Nanobody design against a hydrogenase maturation protease from Deferribacterales

Target protease: MEVVVFGAGNLLLSDEGLGVHLVKQMNDKYALTDEVEFYDGGTMGILATHKLEESSHVIIVDSLEAEGEAGELRLYKKEDIMLDKIPAKMSPHQIGLQEVLTISELRGKAPDTITFYGVIPESLESSVELSKPVQARLVEIEDMIVAELKELGVDLVYN

Starting nanobody, numbered sequentially along the chain: EVQLQESGGGLVQAGGSLRLSCAASGSISSFNRMGWYRQAPGKQREVVAVINGDDRTKYVDSVKGRFTISRDNAKNTVYLQMNSLKPEDTAVYYCNVRKPKRDGYEEWGKGTLVTVSS

All structures and binding outcomes here came from computer predictions of the complex, not from measurements.

1. The first trial changed Arg102 to Asp in the nanobody's CDR3. The template, meaning the best design so far, was the starting sequence, which had no reliable docking position and thus no assignable contacts. The variant scored below it and was dropped. It too lacked a dependable fit, leaving the result unexplained.

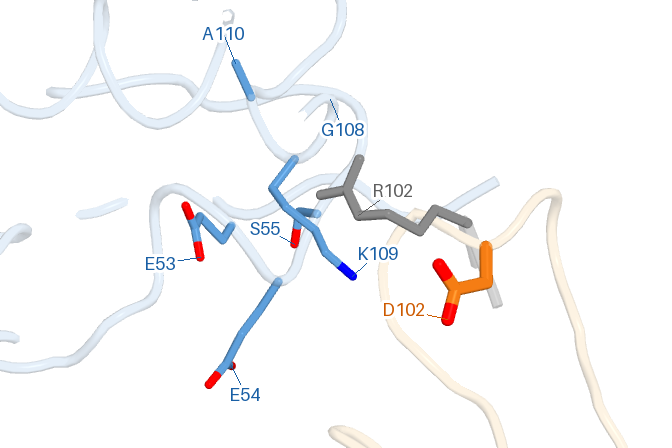
Arg102 to Asp near target Glu53, Glu54 and Lys109, with the old side chain gray, the new one orange and target residues blue. In every panel, a dashed line is a polar contact in that particular model; some don't hold up in repeat predictions, and the text doesn't count them.

2. Arg56 to Ser in CDR2 was paired with Arg98 to Thr in CDR3. Neither arginine had known partners. Binding was predicted to weaken, and the template stayed. The complex remained too uncertain to suggest why.

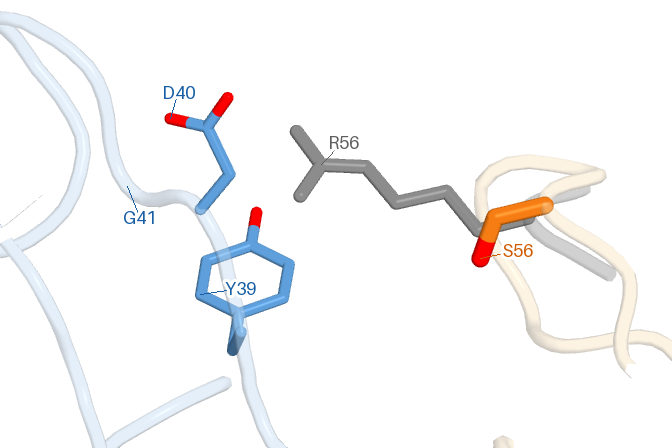
Arg56 to Ser near target Tyr39, Asp40 and Gly41.

3. Asn32 to Gly in CDR1 came with Arg56 to Gln, again at positions without established contacts. This variant was predicted to bind far more tightly and became the template. A defined complex emerged: Gly32 grazed target Lys51 and Glu54, while Gln56 lay against target Tyr39 and hydrogen-bonded to the Asp40 backbone. A neutral amide may suit that site, although the gain belonged to the pair.

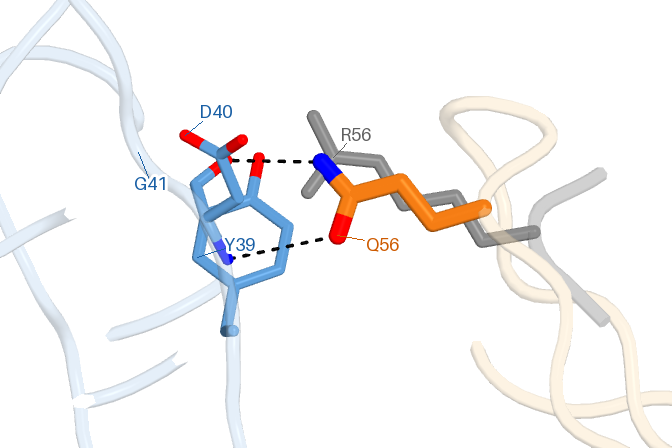
Arg56 to Gln near target Tyr39, Asp40 and Gly41.

4. In CDR2, Asp54 to Asn replaced a residue that rested on target Tyr39 and hydrogen-bonded to it. The substitution was expected to reduce affinity and was not kept. Asn54 still touched the ring but bonded to the target's Asp40 backbone instead. The binder's Gln56 left Tyr39, and its Arg102 lost a backbone bond to target Ala110. The carboxylate was probably the better partner for the tyrosine hydroxyl.

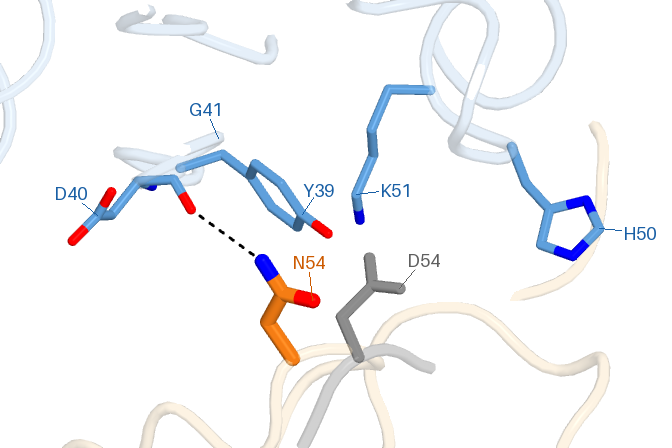
Asp54 to Asn among target Tyr39, Asp40 and His50.

5. Lys58 to Phe and Tyr59 to Trp altered CDR2 together. Lys58 had packed against target Asn27 and Leu32, hydrogen-bonding to Asn27 and to the backbones of Asn27 and Tyr30; Tyr59 had only brushed Leu32. The variant scored far below the template. No credible complex remained, perhaps because of added bulk or because phenylalanine cannot donate side-chain hydrogen bonds.

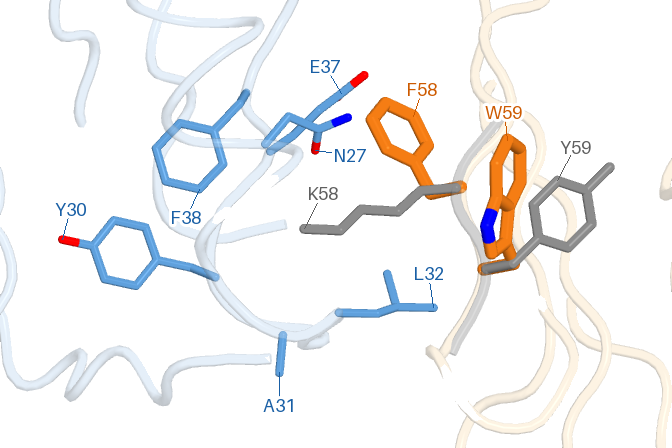
Lys58 to Phe and Tyr59 to Trp, overlaid on the template's pose near target Asn27, Tyr30 and Leu32.

6. Gly32 to Lys was combined with Gln56 to Tyr. The glycine had skimmed target Lys51 and Glu54, and the glutamine had engaged Tyr39 and the Asp40 backbone. A much weaker binder was expected. The model could no longer place the nanobody reliably, and either larger side chain might have been responsible.

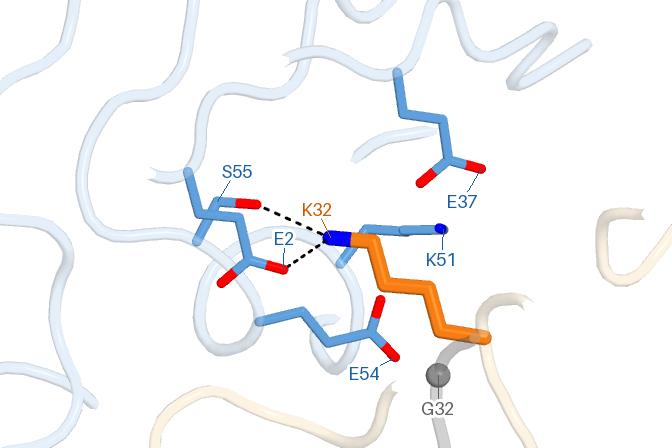
Gly32 to Lys near target Glu2, Lys51 and Glu54.

7. Gln56 to Glu and Lys58 to Tyr replaced the binder's links to target Tyr39 and Asp40 and to Asn27, Tyr30 and Leu32, respectively. The pair was predicted to weaken binding greatly. Docking became uncertain. Glutamate may have been repelled by Asp40, or the tyrosine may have fitted poorly.

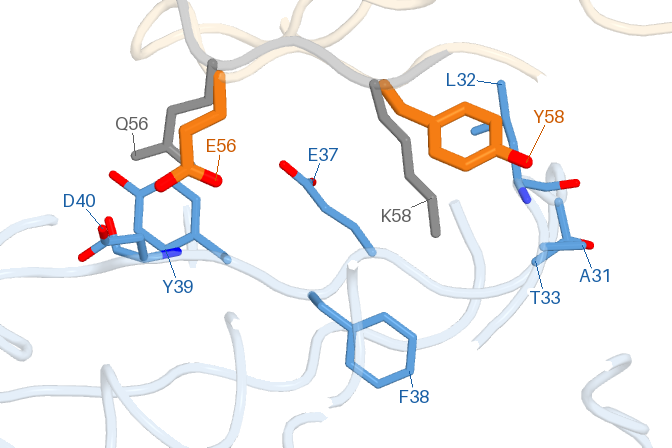
Gln56 to Glu and Lys58 to Tyr, overlaid on the template's pose near target Leu32, Tyr39 and Asp40.

8. Lys58 to Ser, made alone, shortened the side chain that reached target Asn27, Tyr30 and Leu32. The variant scored about level with the template, which was retained. Ser58 lost the backbone bonds but still hydrogen-bonded to Asn27 and touched Leu32, while the binder's Gln56 gained packing against target Asp40. Lysine's length and charge therefore seemed dispensable.

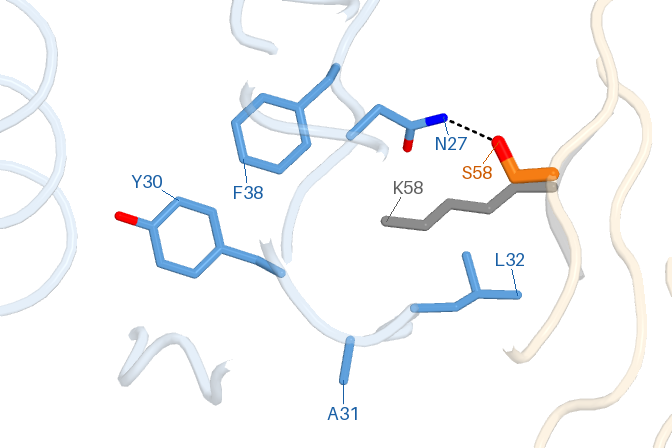
Lys58 to Ser beside target Asn27, Tyr30 and Leu32.

9. Gly32 to Arg accompanied Asp54 to Thr. The glycine had lightly touched target Lys51 and Glu54, and the aspartate had bonded to Tyr39. The variant was predicted to bind more weakly. The nanobody shifted, and Arg32 formed a salt bridge with target Glu54, but Thr54 only grazed Tyr39, Asp40 and Met44. Binder Gln56 also left Tyr39, and Arg98 lost its salt bridge to target Asp34. These losses apparently outweighed the new contacts, which included a bridge from binder Arg33 to target Glu37.

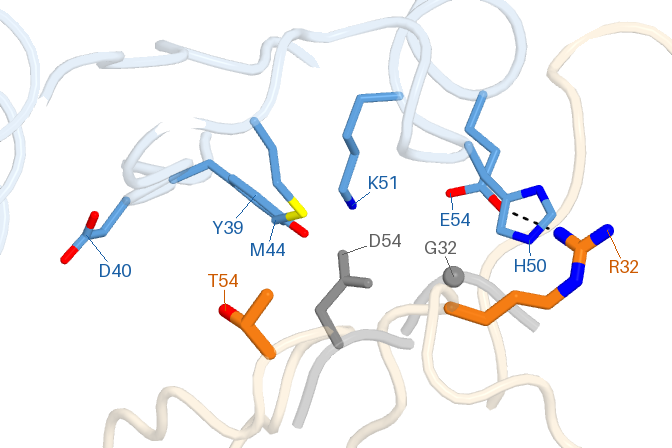
Gly32 to Arg and Asp54 to Thr near target Tyr39, Asp40, Lys51 and Glu54.

10. Gly32 to Asp was tested with Arg98 to Asn. Gly32 had sat at the edge of target Lys51 and Glu54, while Arg98 had packed against Asp34 in a salt bridge. Affinity was expected to fall. Asp32 pressed a negative charge against target Glu54, and Asn98 found no stable partner. Both the repulsion and the missing bridge were plausible costs.

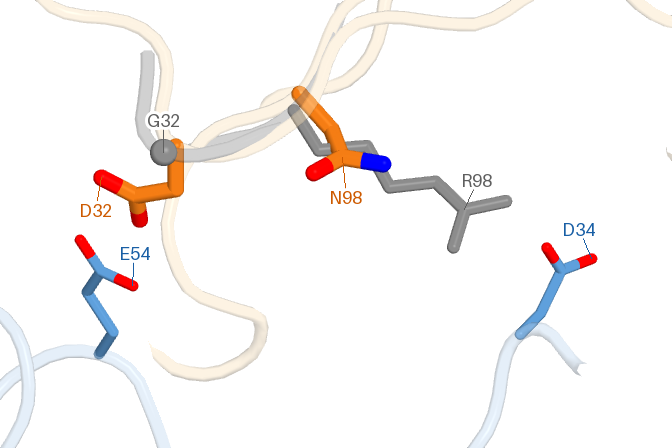
Gly32 to Asp and Arg98 to Asn with target Glu54 and Asp34.

11. Arg33 to Val in CDR1 was joined by Pro100 to Asp in CDR3. Arg33 had touched target Met1 and formed a salt bridge with Asp34; Pro100 had rested against Glu54. This design scored far below the template. It had no trustworthy binding position, possibly because both substitutions made the binder more negative opposite acidic target residues.

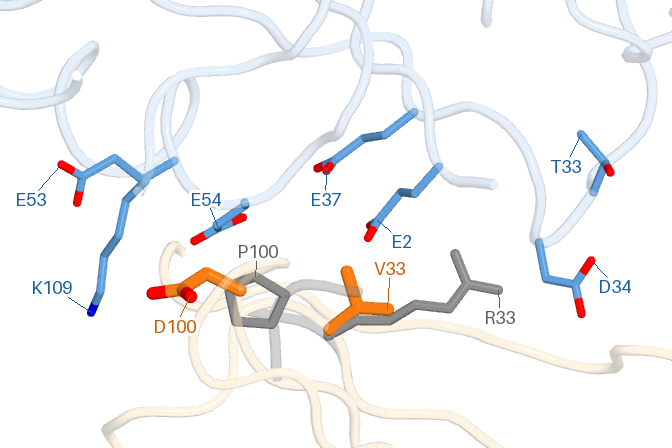
Arg33 to Val and Pro100 to Asp near target Asp34, Glu37 and Glu54.

12. Gln56 to Ser singled out the residue lying on target Tyr39 and bonding to the Asp40 backbone. Much weaker binding was predicted. The defined complex disappeared, suggesting that serine, though polar, was too short to make both contacts.

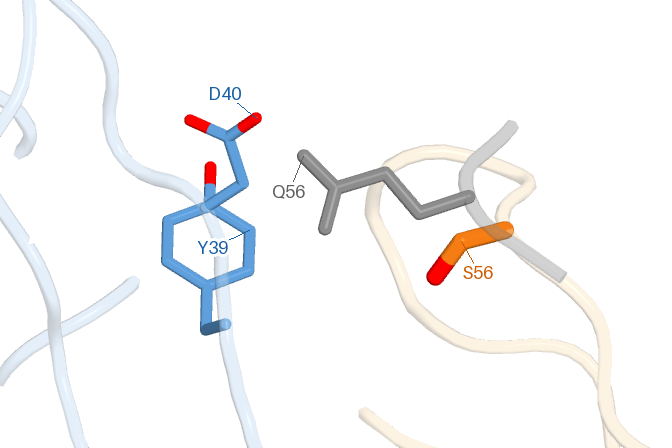
Gln56 to Ser beside target Tyr39 and Asp40.

13. Val50 to Ile enlarged a CDR2 side chain that packed against target Leu32. The variant was expected to be a weaker binder. Ile50 kept that contact and also reached target Asp34. The extra carbon may have crowded this charged residue, but the contacts gave no clear explanation.

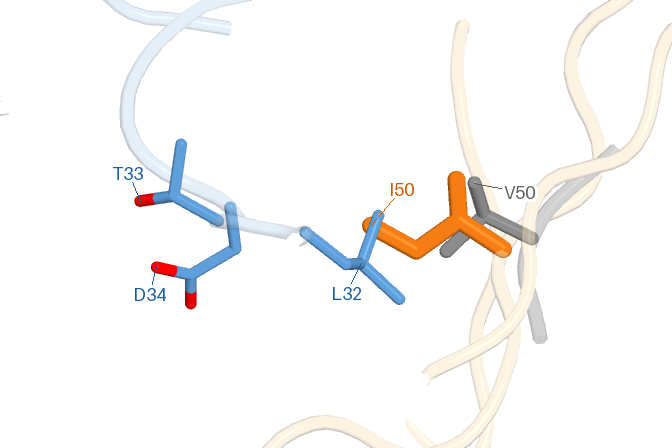
Val50 to Ile beside target Leu32, Thr33 and Asp34.

14. Gln56 to Asp put a short acid in place of the amide that contacted target Tyr39 and the Asp40 backbone. It was predicted to reduce affinity sharply. No reliable complex formed. Aspartate has less reach, lacks a side-chain hydrogen-bond donor and would probably repel Asp40.

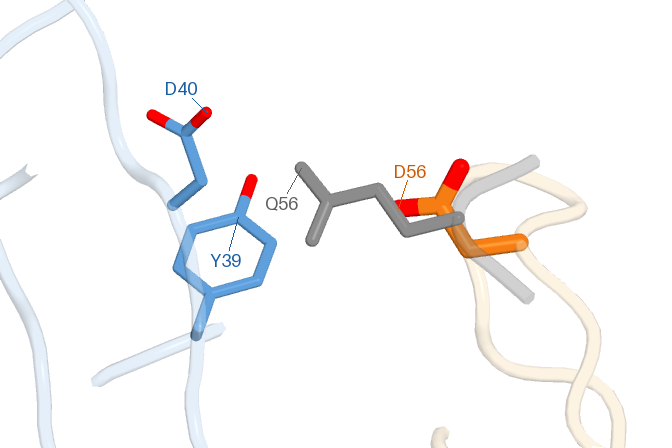
Gln56 to Asp beside target Tyr39 and Asp40.

15. Gln56 to Phe placed an aromatic ring where glutamine had met target Tyr39 and Asp40. The variant was predicted to bind far more weakly. Its placement was again uncertain. A ring might stack on tyrosine, but it could not replace the backbone hydrogen bond and may have been too bulky.

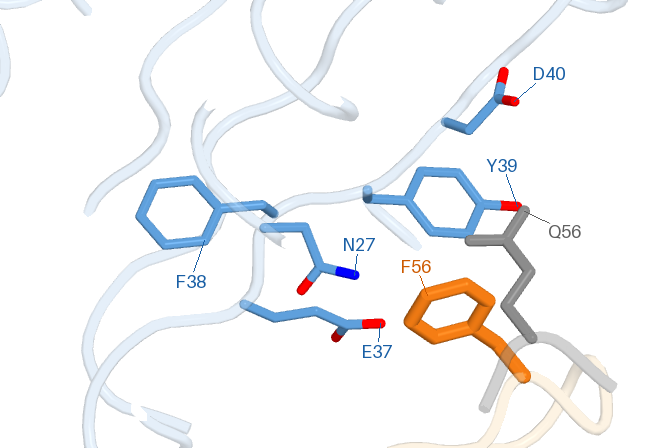
Gln56 to Phe near target Phe38, Tyr39 and Asp40.

16. Gly32 to Thr added a small side chain where the binder had only skimmed target Lys51 and Glu54. The substitution was predicted to strengthen binding, and this variant became the template. Thr32 packed against target Glu54, probably filling a gap without adding charge or much bulk.

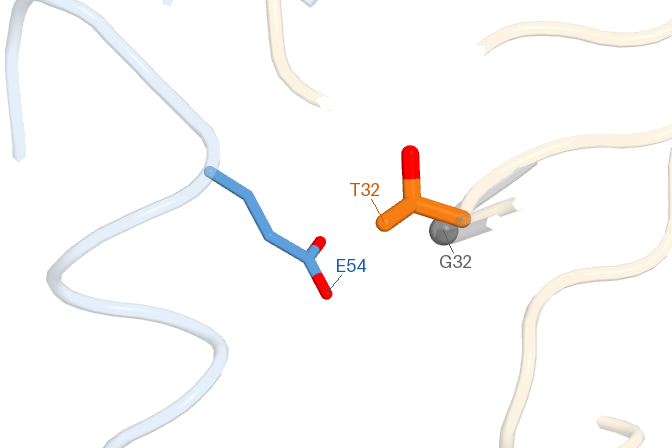
Gly32 to Thr beside target Glu54.

17. Thr32 to Arg was combined with Lys58 to Arg. Threonine had rested on target Glu54, and lysine had engaged Asn27, Tyr30 and Leu32. The result scored far below the template. Arg32 still touched Glu54 and gained a salt bridge to target Glu2, while Arg58 preserved most of lysine's contacts. However, binder Lys101 lost its backbone-to-backbone bond with target Glu54, and Arg98 no longer packed on Asp34. The larger side chains may have displaced CDR3, though neither was tested alone.

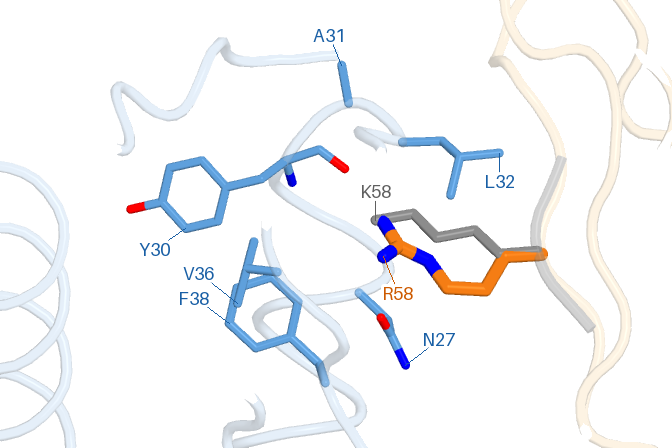
Lys58 to Arg near target Asn27, Tyr30 and Leu32.

The best design came from trial 16 and differed from the start by Asn32 to Thr and Arg56 to Gln. It was predicted to bind far more tightly than the starting nanobody, with moderate confidence in the modelled interface.

Final nanobody: EVQLQESGGGLVQAGGSLRLSCAASGSISSFTRMGWYRQAPGKQREVVAVINGDDQTKYVDSVKGRFTISRDNAKNTVYLQMNSLKPEDTAVYYCNVRKPKRDGYEEWGKGTLVTVSS

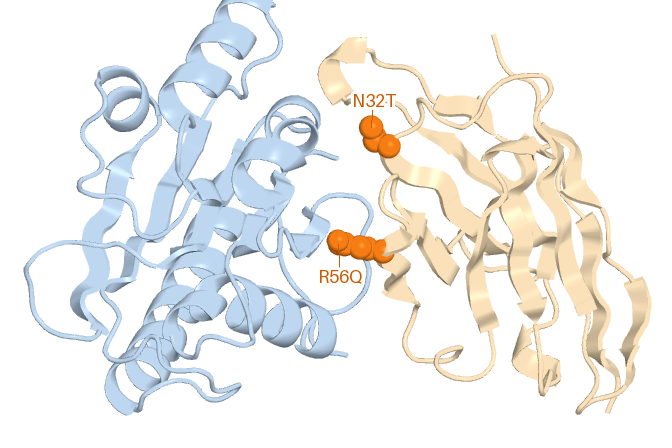
The final complex, with the target pale blue, the binder pale orange and side chains that differ from the start shown as orange spheres.

The predictions favored precisely sized polar side chains around target Tyr39 and Asp40. Binder position 56 needed glutamine's reach and neutral amide, since short, acidic and aromatic replacements all scored far lower when tested alone. Position 54 did best as aspartate, hydrogen-bonding to Tyr39 and, in the final model, His50.

Target Leu32 was covered by binder Val47 and Val50, and isoleucine at 50 was disfavored. Nearby, position 58 accepted lysine or serine, both able to bond to target Asn27. Aromatic residues there appeared only in poorly scoring pairs.

Target Asp34 was held by binder Arg33, Arg98 and framework Tyr37, and paired substitutions removing either arginine scored lower. Target Glu54 favored small, neutral Thr32 alongside binder Pro100 and the backbone of Lys101, whose side chain bridged to target Glu2. Every variant with a charge at position 32 scored lower, though each carried a second substitution. Overall, the predictions favored preserving these contacts and avoiding acid-to-acid approaches, and a new salt bridge was no advantage when established contacts were lost with it.